Fitting a nanobody to the charged helices of an aminotransferase

How does a binder grip a surface whose charged side chains are already comfortable in water? Every charge it covers needs a new partner, and every nonpolar patch needs a close fit. That is the problem at this largely helical site on a class III-fold, pyridoxal phosphate-dependent aminotransferase from Hyphomicrobiales.

Target sequence: MKSLEKLFSRRLLAIAQKHPSVQRVAGQGLHWTVELHGPDWRSWRADTTEDPIASRVATRALEAGAVIGTSGEQVSLFLAPPLVISDREADQLLDALDHGLDIADEEHR

Starting nanobody: QVQLVESGGGLVQAEGSLRLSCLVSGDISDDYSEGWYRQAPGKQREFVARIYNSGTIFYADSVRGRFTISKDNSKKTLYLQMGSLQPEDTAVYYCRLSERRIYWGQGTQVTVSS

Here is the predicted structure of the unmutated complex.
């Protein structure tokens, strides 16, 4: 548990530092929130032609086999992996998040 | 201090192949990814392929099945094997290393003639 928390906090701090679309990372243990910011992202409505930014990032991560949740306002990503996750599985989850954030970075202004 | 030097670009006929190399020098942490991006004239730089230290690999949809990214840690070299090349693959290809900071190479020109 302590080593996994250190792995997540270390990786998420680095992710927040290098992705301009990431406003804030918060959490502890294995429960983390990654908050995004960008133009009109909090104004998303279901009748738009494009899915909300958080959902699109989560979808890209899912293509790599990682399940990442989204918040109700659709600008935050939620990580809650099972307690039995291995270090390798945790790195793969975080790799998928890092890769998926490229979508948000490209649309961030 | 990290430096990236690309090589292997050139002129090739459509349906041809090229292998790009990127020599990585300097000290890096274990938490990094290496990748290839490309920029065609008048376009924004776009993602091509990425490999993580864990072995996780991603490709842009436009190159999946035709390009293969790999690395040789003993030689500190990242590769991009490009097959079934088309004129639209013409671009300057950049090596990128992402860890605490993002590092870019100078780029290598790939030109695919019809």
């Amino acid at each position: 548990m302590k080593s996994l928390e250190k792995l997540f906090s270390r990786r998420l701090l680095a992710i927040a530092q290098k992705h301009p679309s990431v406003q804030r990372v918060a959490g502890q243990g294995l429960h983390w929130t990654v908050e995004l910011h960008g133009p009109d992202w909090r104004s998303w409505r279901a009748d738009t032609t494009e899915d909300p930014i958080a959902s699109r990032v989560a979808t890209r991560a899912l293509e790599a086999g990682a399940v990442i949740g989204t918040s109700g306002e659709q600008v935050s990503l939620f990580l809650a992996p099972p307690l039995v996750i291995s270090d390798r599985e945790a790195d793969q989850l975080l790799d998928a998040l890092d890769h998926g954030l490229d979508i948000a970075d490209e649309e961030h202004r | 201090q990290v430096q990236l030097v690309e090589s292997g670009g050139g002129l090739v006929q459509a349906e041809g192949s090229l292998r790009l190399s990127c020599l990585v020098s300097g000290d890096i942490s274990d938490d990094y990814s290496e990748g290839w991006y490309r920029q065609a004239p008048g376009k924004q730089r776009e993602f091509v392929a990425r490999i993580y230290n864990s072995g996780t690999i991603f490709y842009a949809d436009s190159v999946r099945g035709r390009f293969t990214i790999s690395k040789d840690n003993s030689k500190k070299t990242l590769y991009l094997q490009m097959g079934s090349l088309q004129p639209e693959d013409t671009a300057v290809y950049y090596c990128r290393l992402s860890e605490r900071r993002i590092y870019w190479g100078q780029g290598t020109q790939v030109t695919v003639s019809s």

All structures and binding outcomes here are computed from models of the two proteins together, not measured. Numbering runs sequentially along each chain, without an antibody scheme. Each step edits the template, the best nanobody so far, which changes only when a variant beats it.

1. Is Y52N/E99Q likely to make the binder stickier? Prediction: no, far less sticky. In the template, CDR2 residue Tyr52 lies against target Asp95, Asp98 and His99 and hydrogen-bonds to all three, whereas CDR3 residue Glu99 only grazes target Lys18. The variant has no reliable pose, and the lost ring is the likelier cause.

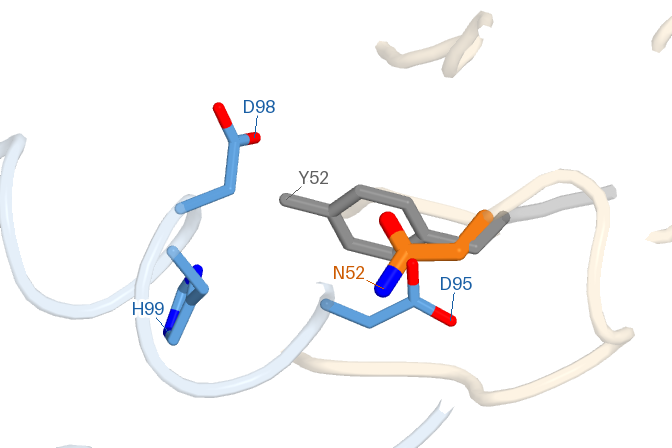
Y52N laid onto the template's pose near target Asp95, Asp98 and His99, with the old side chain gray, the new one orange and target residues blue. These views use one predicted model apiece and draw its polar contacts as dashes; a bond that most other predictions lack is treated as absent in the text.

2. Is R50Y/F58I predicted to be the better binder? Prediction: no, much worse. In CDR2, Arg50 forms a salt bridge with target Asp102 and a hydrogen bond with target His99, while Phe58 rests on target Ala64 and His99. Tyrosine cannot replace the positive charge, which may explain why no convincing complex emerges.

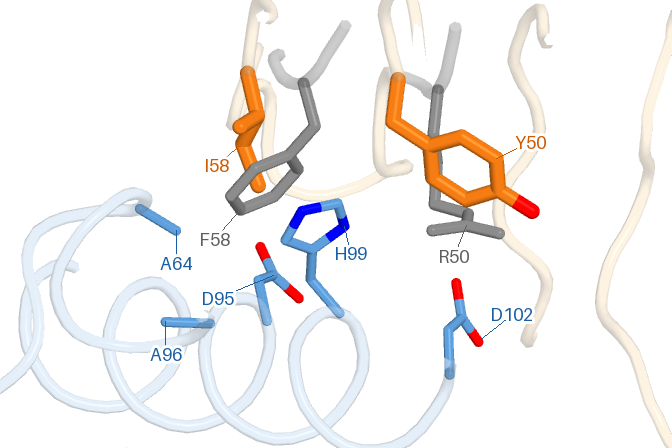
R50Y/F58I beside target Ala64, His99 and Asp102.

3. What does Y52H/T56G do to the strength of the complex? Prediction: weakens it greatly. The binder's ring at 52 becomes smaller and more polar, and CDR2 loses the Thr56 hydroxyl that bonds to target Asp95. Either loss could account for the uncertain pose.

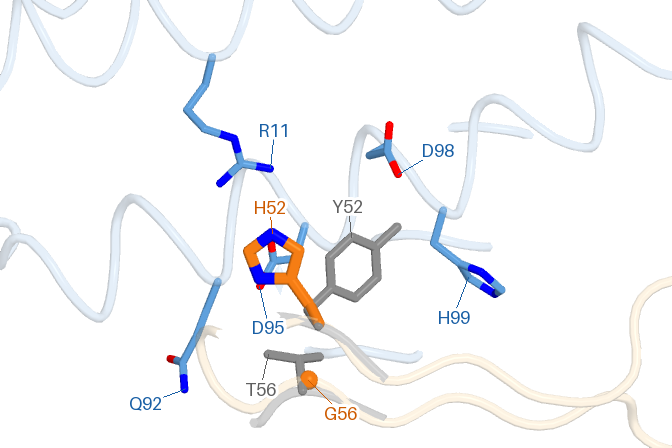
Y52H/T56G laid onto the template's pose near target Asp95, Asp98 and His99.

4. Is T56E/S98I likely to make the binder stickier? Prediction: no, far less sticky, with no settled pose. Glutamate brings a negative charge toward target Asp95, and isoleucine lacks the hydroxyl with which CDR3 residue Ser98 can bond to target Lys18. Both plausibly hurt.

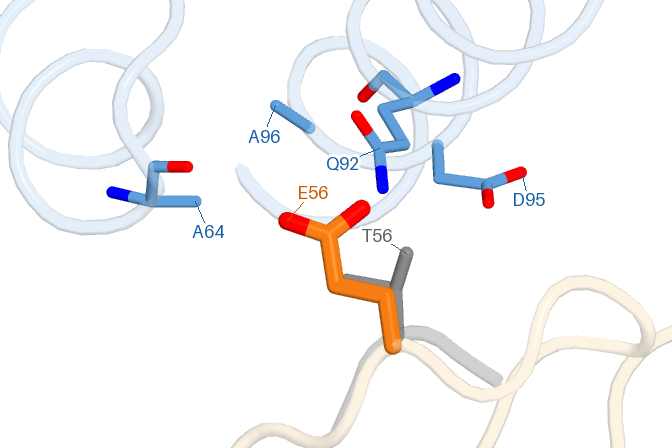
T56E laid onto the template's pose near target Gln92 and Asp95.

5. Is S98H/I102Y predicted to be the better binder? Prediction: yes, better. Where serine offered a hydrogen bond, binder His98 both nestles against target Lys18 and bonds to its backbone. Further along CDR3, Ile102 had no lasting contact, and tyrosine just reaches target Asp102 and Asp105. Histidine's closer fit looks the larger gain, but the edits are not separated. Both enter the template.

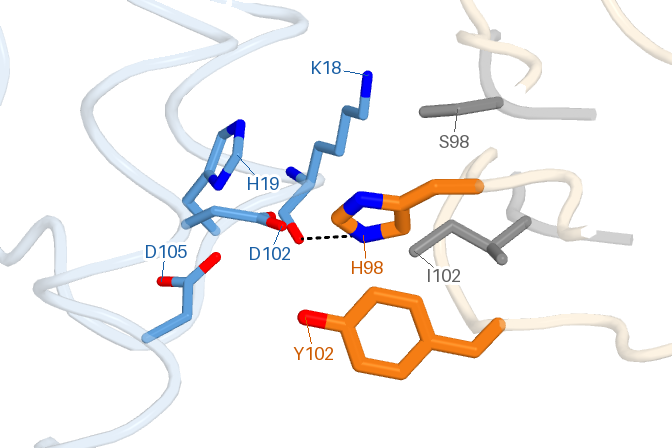
S98H/I102Y beside target Lys18, His19, Asp102 and Asp105.

6. What does D31F/Y52H do to the strength of the complex? Prediction: weakens it sharply. Phenylalanine cannot keep the salt bridge between CDR1 residue Asp31 and target Arg10, and histidine again replaces the binder's broad Tyr52 ring. The model finds no dependable arrangement, and either edit may be responsible.

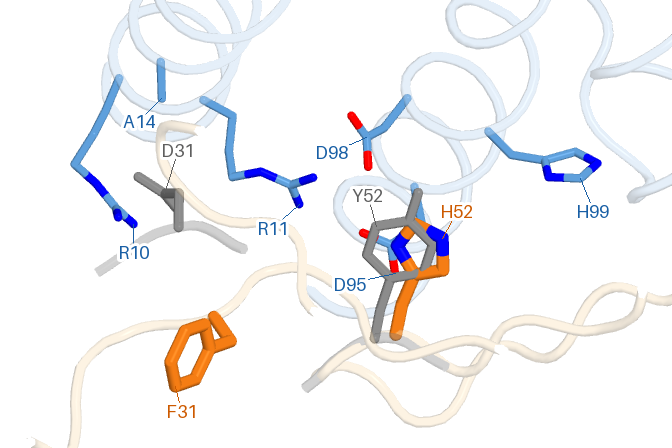
D31F/Y52H beside target Arg10, Asp95, Asp98 and His99.

7. Is R50T/H98E likely to make the binder stickier? Prediction: no, less sticky. Binder Thr50 loses arginine's links to target His99 and Asp102. Binder Glu98 gains a salt bridge to target Lys18 but sits near the like-charged target Asp98, which probably offsets the benefit. Binder Asp31 also lets go of target Arg10.

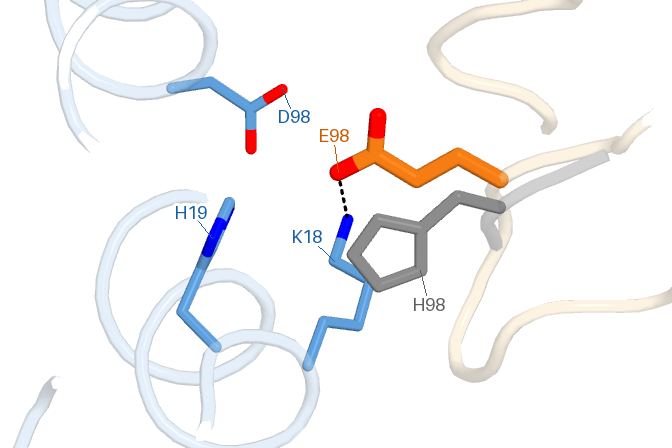
H98E near target Lys18, His19 and Asp98, with the old binder laid onto the new pose.

8. Is S54D/R100T predicted to be the better binder? Prediction: no, much worse, and its placement is unreliable. CDR2 residue Ser54 hydrogen-bonds to target Asp95, so aspartate there would be expected to repel a former partner. The edit in CDR3 also removes Arg100, which bonds to target Gln17.

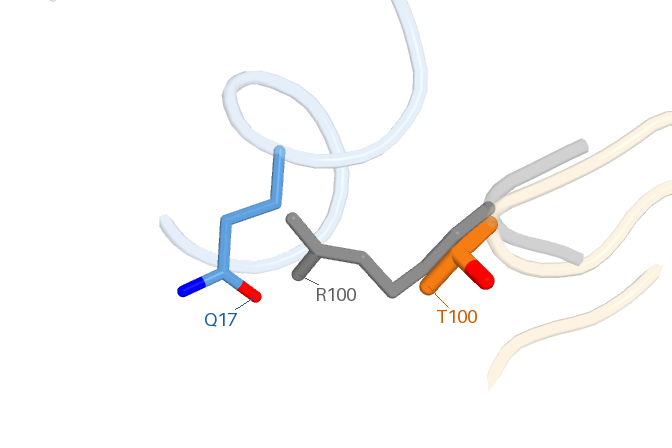
R100T laid onto the template's pose near target Gln17.

9. What does Y52Q/F58L do to the strength of the complex? Prediction: weakens it greatly. The binder gives up two rings, Tyr52 over target Asp95 and Asp98, and Phe58 over target Ala64, Asp95, Ala96 and His99. No clear pose remains. Leucine at least stays nonpolar, so the flexible, polar glutamine is the stronger suspect.

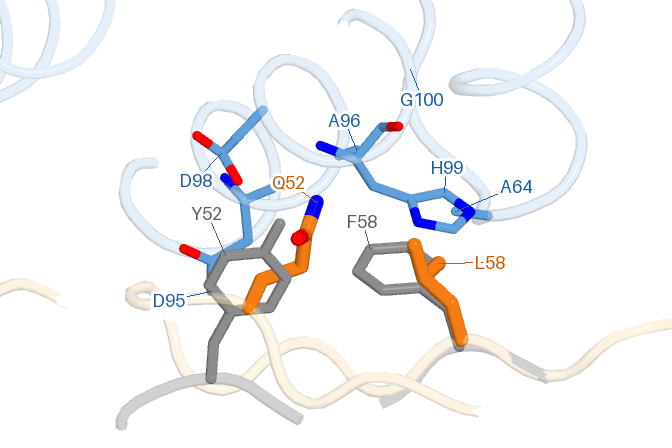
Y52Q/F58L laid onto the template's pose near target Ala64, Asp95, Asp98 and His99.

10. Is R100Y/Y102I likely to make the binder stickier? Prediction: no, about unchanged. Binder Tyr100 only brushes target Gln17 and Lys18, losing arginine's hydrogen bond, and Ile102 gives up tyrosine's faint contacts. Binder His98 adds a backbone hydrogen bond to target Lys18, perhaps compensating. The template stays.

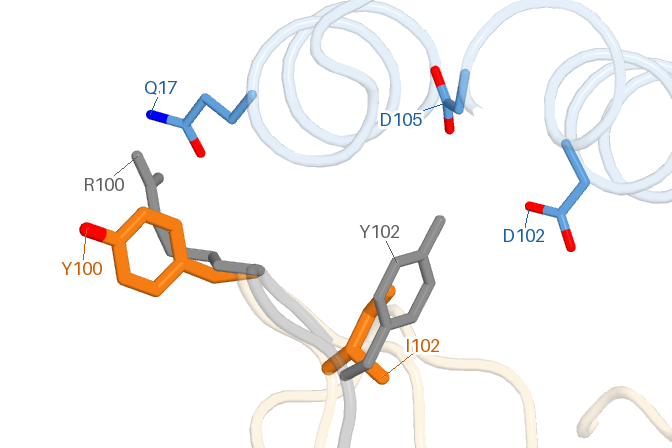
R100Y/Y102I beside target Gln17, Asp102 and Asp105.

11. Is Y52F/S54T predicted to be the better binder? Prediction: yes, better. Binder Phe52 forms none of tyrosine's hydrogen bonds yet covers target Asp95, Asp98 and His99, suggesting that the ring is what matters. Binder Thr54 keeps serine's bond to target Asp95 and adds packing against it and Asp91. Binder Arg50 also gains a salt bridge to target Asp98. Both edits are carried forward.

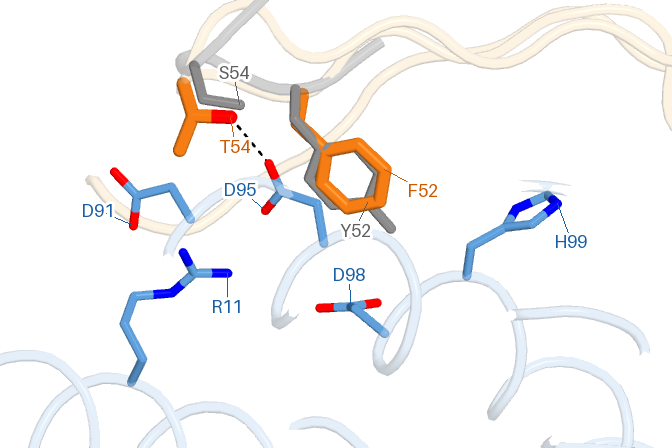
Y52F/S54T beside target Asp91, Asp95, Asp98 and His99.

12. What does R100N/Y102S do to the strength of the complex? Prediction: weakens it. In the current template, binder Tyr102 hydrogen-bonds to target Asp102 and Asp105, which serine seems too short to reach. Position 100 touches only lightly before and after. Binder His98 also loses its hold on target Lys18 and His19, so the harm may spread along CDR3.

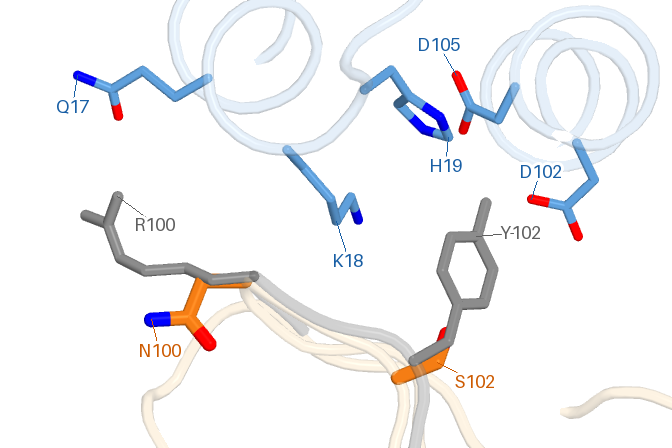
R100N/Y102S beside target Gln17, Lys18, Asp102 and Asp105.

13. Is T54V/Y102F likely to make the binder stickier? Prediction: no, far less sticky, without a trustworthy pose. Each edit roughly preserves shape but removes a hydroxyl, one facing target Asp95 and the other target Asp102 and Asp105. Covering carboxylates without offering a hydrogen-bond donor is probably costly here.

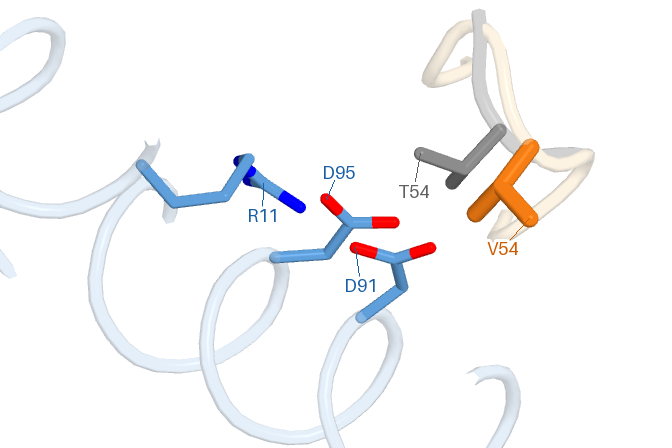
T54V beside target Arg11, Asp91 and Asp95.

14. Is F52K/R96K predicted to be the better binder? Prediction: no, much worse. Lysine might seem to suit target Asp95 and Asp98, but it lacks the flat face of binder Phe52. In CDR3, the shorter lysine may also miss the salt bridge from Arg96 to target Asp102. No firm pose is available to tell these apart.

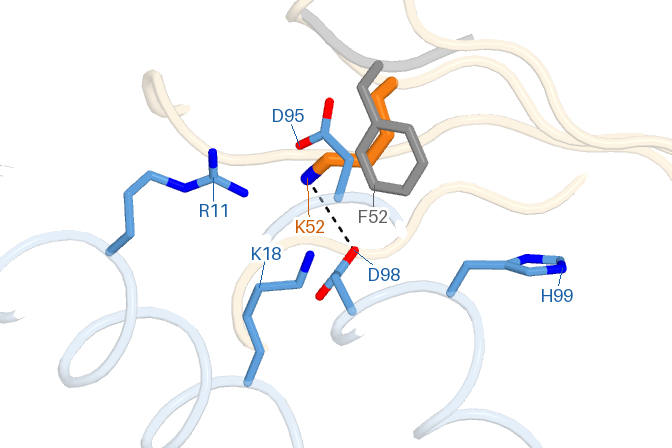
F52K beside target Asp95, Asp98 and His99.

15. What does F52S/F58G do to the strength of the complex? Prediction: weakens it severely. Both binder rings around target Asp95 and His99 disappear, and serine and glycine offer little to fill the space. That lost packing probably explains the unresolved pose.

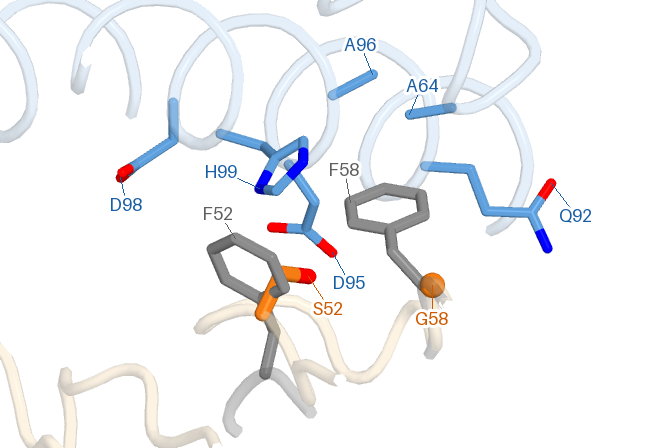
F52S/F58G laid onto the template's pose near target Ala64, Asp95, Asp98 and His99.

16. Is F58I/E99Q likely to make the binder stickier? Prediction: yes, stickier. Binder Ile58 keeps contact with target Ala64 and His99 but leaves Asp95 and Ala96. Binder Gln99 skims target Lys18 as glutamate did, and Arg100 regains its bond to target Gln17. These contacts do not clearly explain the gain, although shedding a negative charge may help near so many aspartates. Both edits join the template, suggesting that their partners caused the losses in steps 1 and 2.

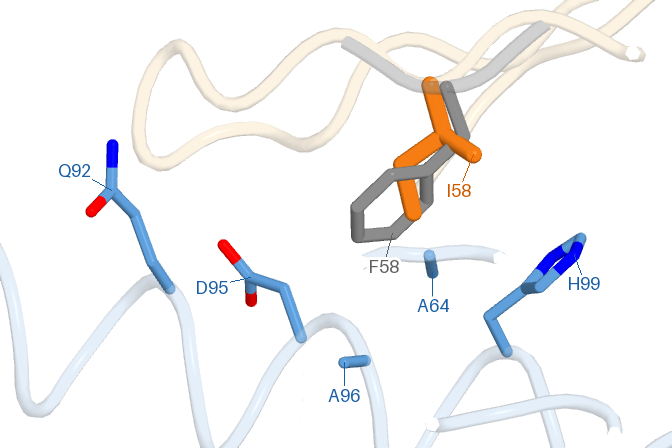
F58I beside target Ala64, Asp95, Ala96 and His99.

17. Is F52R/T56H predicted to be the better binder? Prediction: no, much worse, with no credible pose. Arginine trades the binder's Phe52 ring for a charged chain. Histidine may be too bulky for the spot where binder Thr56 now bonds to both target Arg88 and Asp95.

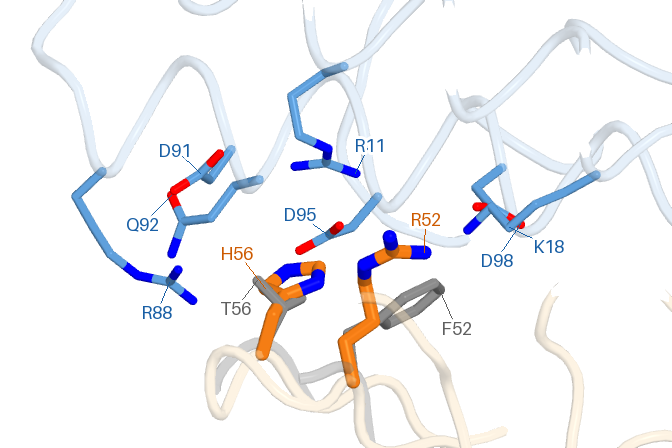
F52R/T56H laid onto the template's pose near target Arg88, Asp95 and Asp98.

18. What does T56S/H98I do to the strength of the complex? Prediction: weakens it greatly, leaving the pose in doubt. Serine retains a hydroxyl but lacks the methyl that may help binder Thr56 sit against target Asp95. Isoleucine cannot reproduce the side-chain hydrogen bonding of binder His98 at target Lys18, and seems the more disruptive edit.

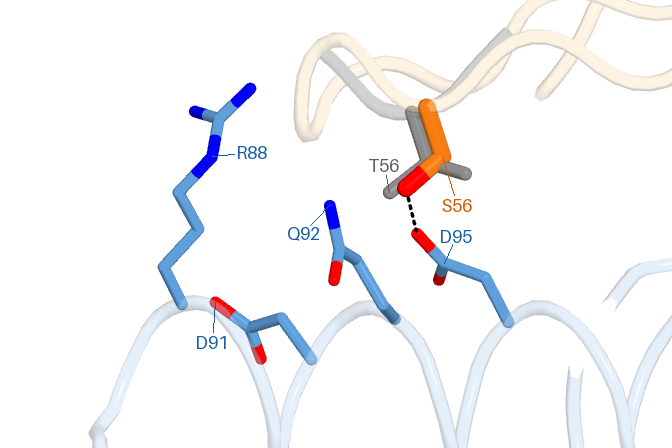
T56S beside target Arg88 and Asp95.

19. Is R50P/T54S likely to make the binder stickier? Prediction: no, less sticky. Binder Pro50 scarcely meets target His99 and loses arginine's salt bridges to target Asp98 and Asp102. Framework residue Tyr37 also loses its bond to that Asp102. Binder Ser54 still bonds to target Asp95, though no longer to Arg88, so the missing arginine probably matters more.

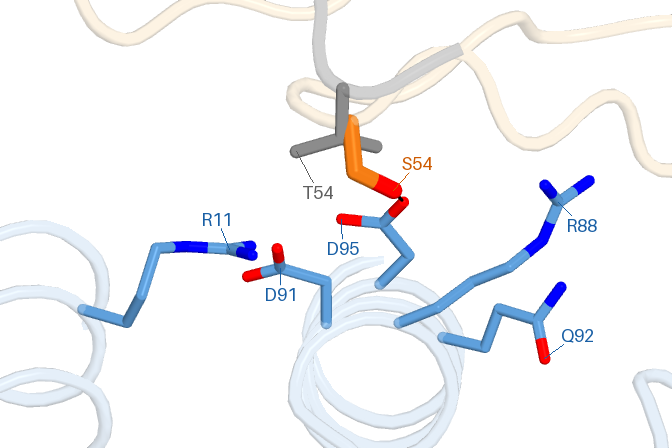
T54S beside target Arg88, Asp91 and Asp95.

The best design is the template from step 16, carrying Y52F/S54T/F58I/S98H/E99Q/I102Y. It is predicted to bind far better than the start, with a confidently modelled interface.

Final nanobody: QVQLVESGGGLVQAEGSLRLSCLVSGDISDDYSEGWYRQAPGKQREFVARIFNTGTIIYADSVRGRFTISKDNSKKTLYLQMGSLQPEDTAVYYCRLHQRRYYWGQGTQVTVSS

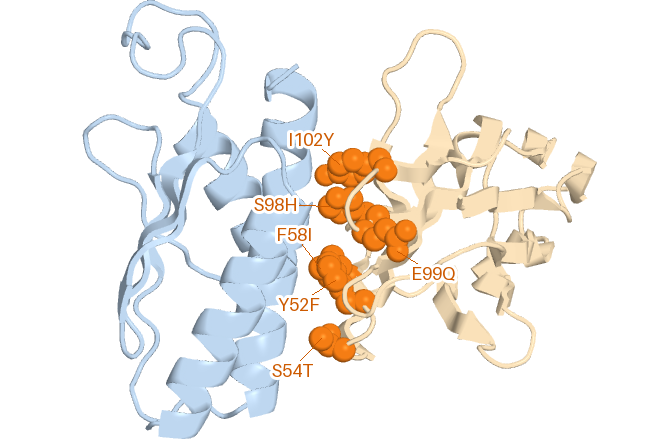
The whole final complex, with the target pale blue, the binder pale orange and side chains that differ from the start as orange spheres.

What does this target want? Because edits come in pairs, each preference is an inference. The predictions favor a six-membered aromatic ring at binder position 52, covering target Asp95, Asp98 and His99, with a nonpolar neighbor such as Ile58 against target Ala64 and His99. They favor small hydroxyl side chains at binder positions 54 and 56, best as threonines, to satisfy target Asp95, and arginines at 50 and 96 to pair with the aspartates, especially target Asp102.

Toward the edges, the favored design has His98 against target Lys18, Asp31 paired with target Arg10, and Tyr102 bonding to target Asp102 and Asp105. Binder position 100 appears more forgiving. The predictions argue against small or charged replacements for the ring at 52, against losing binder Arg50 or the hydroxyls facing target Asp95, and against placing new acids beside the target's aspartates.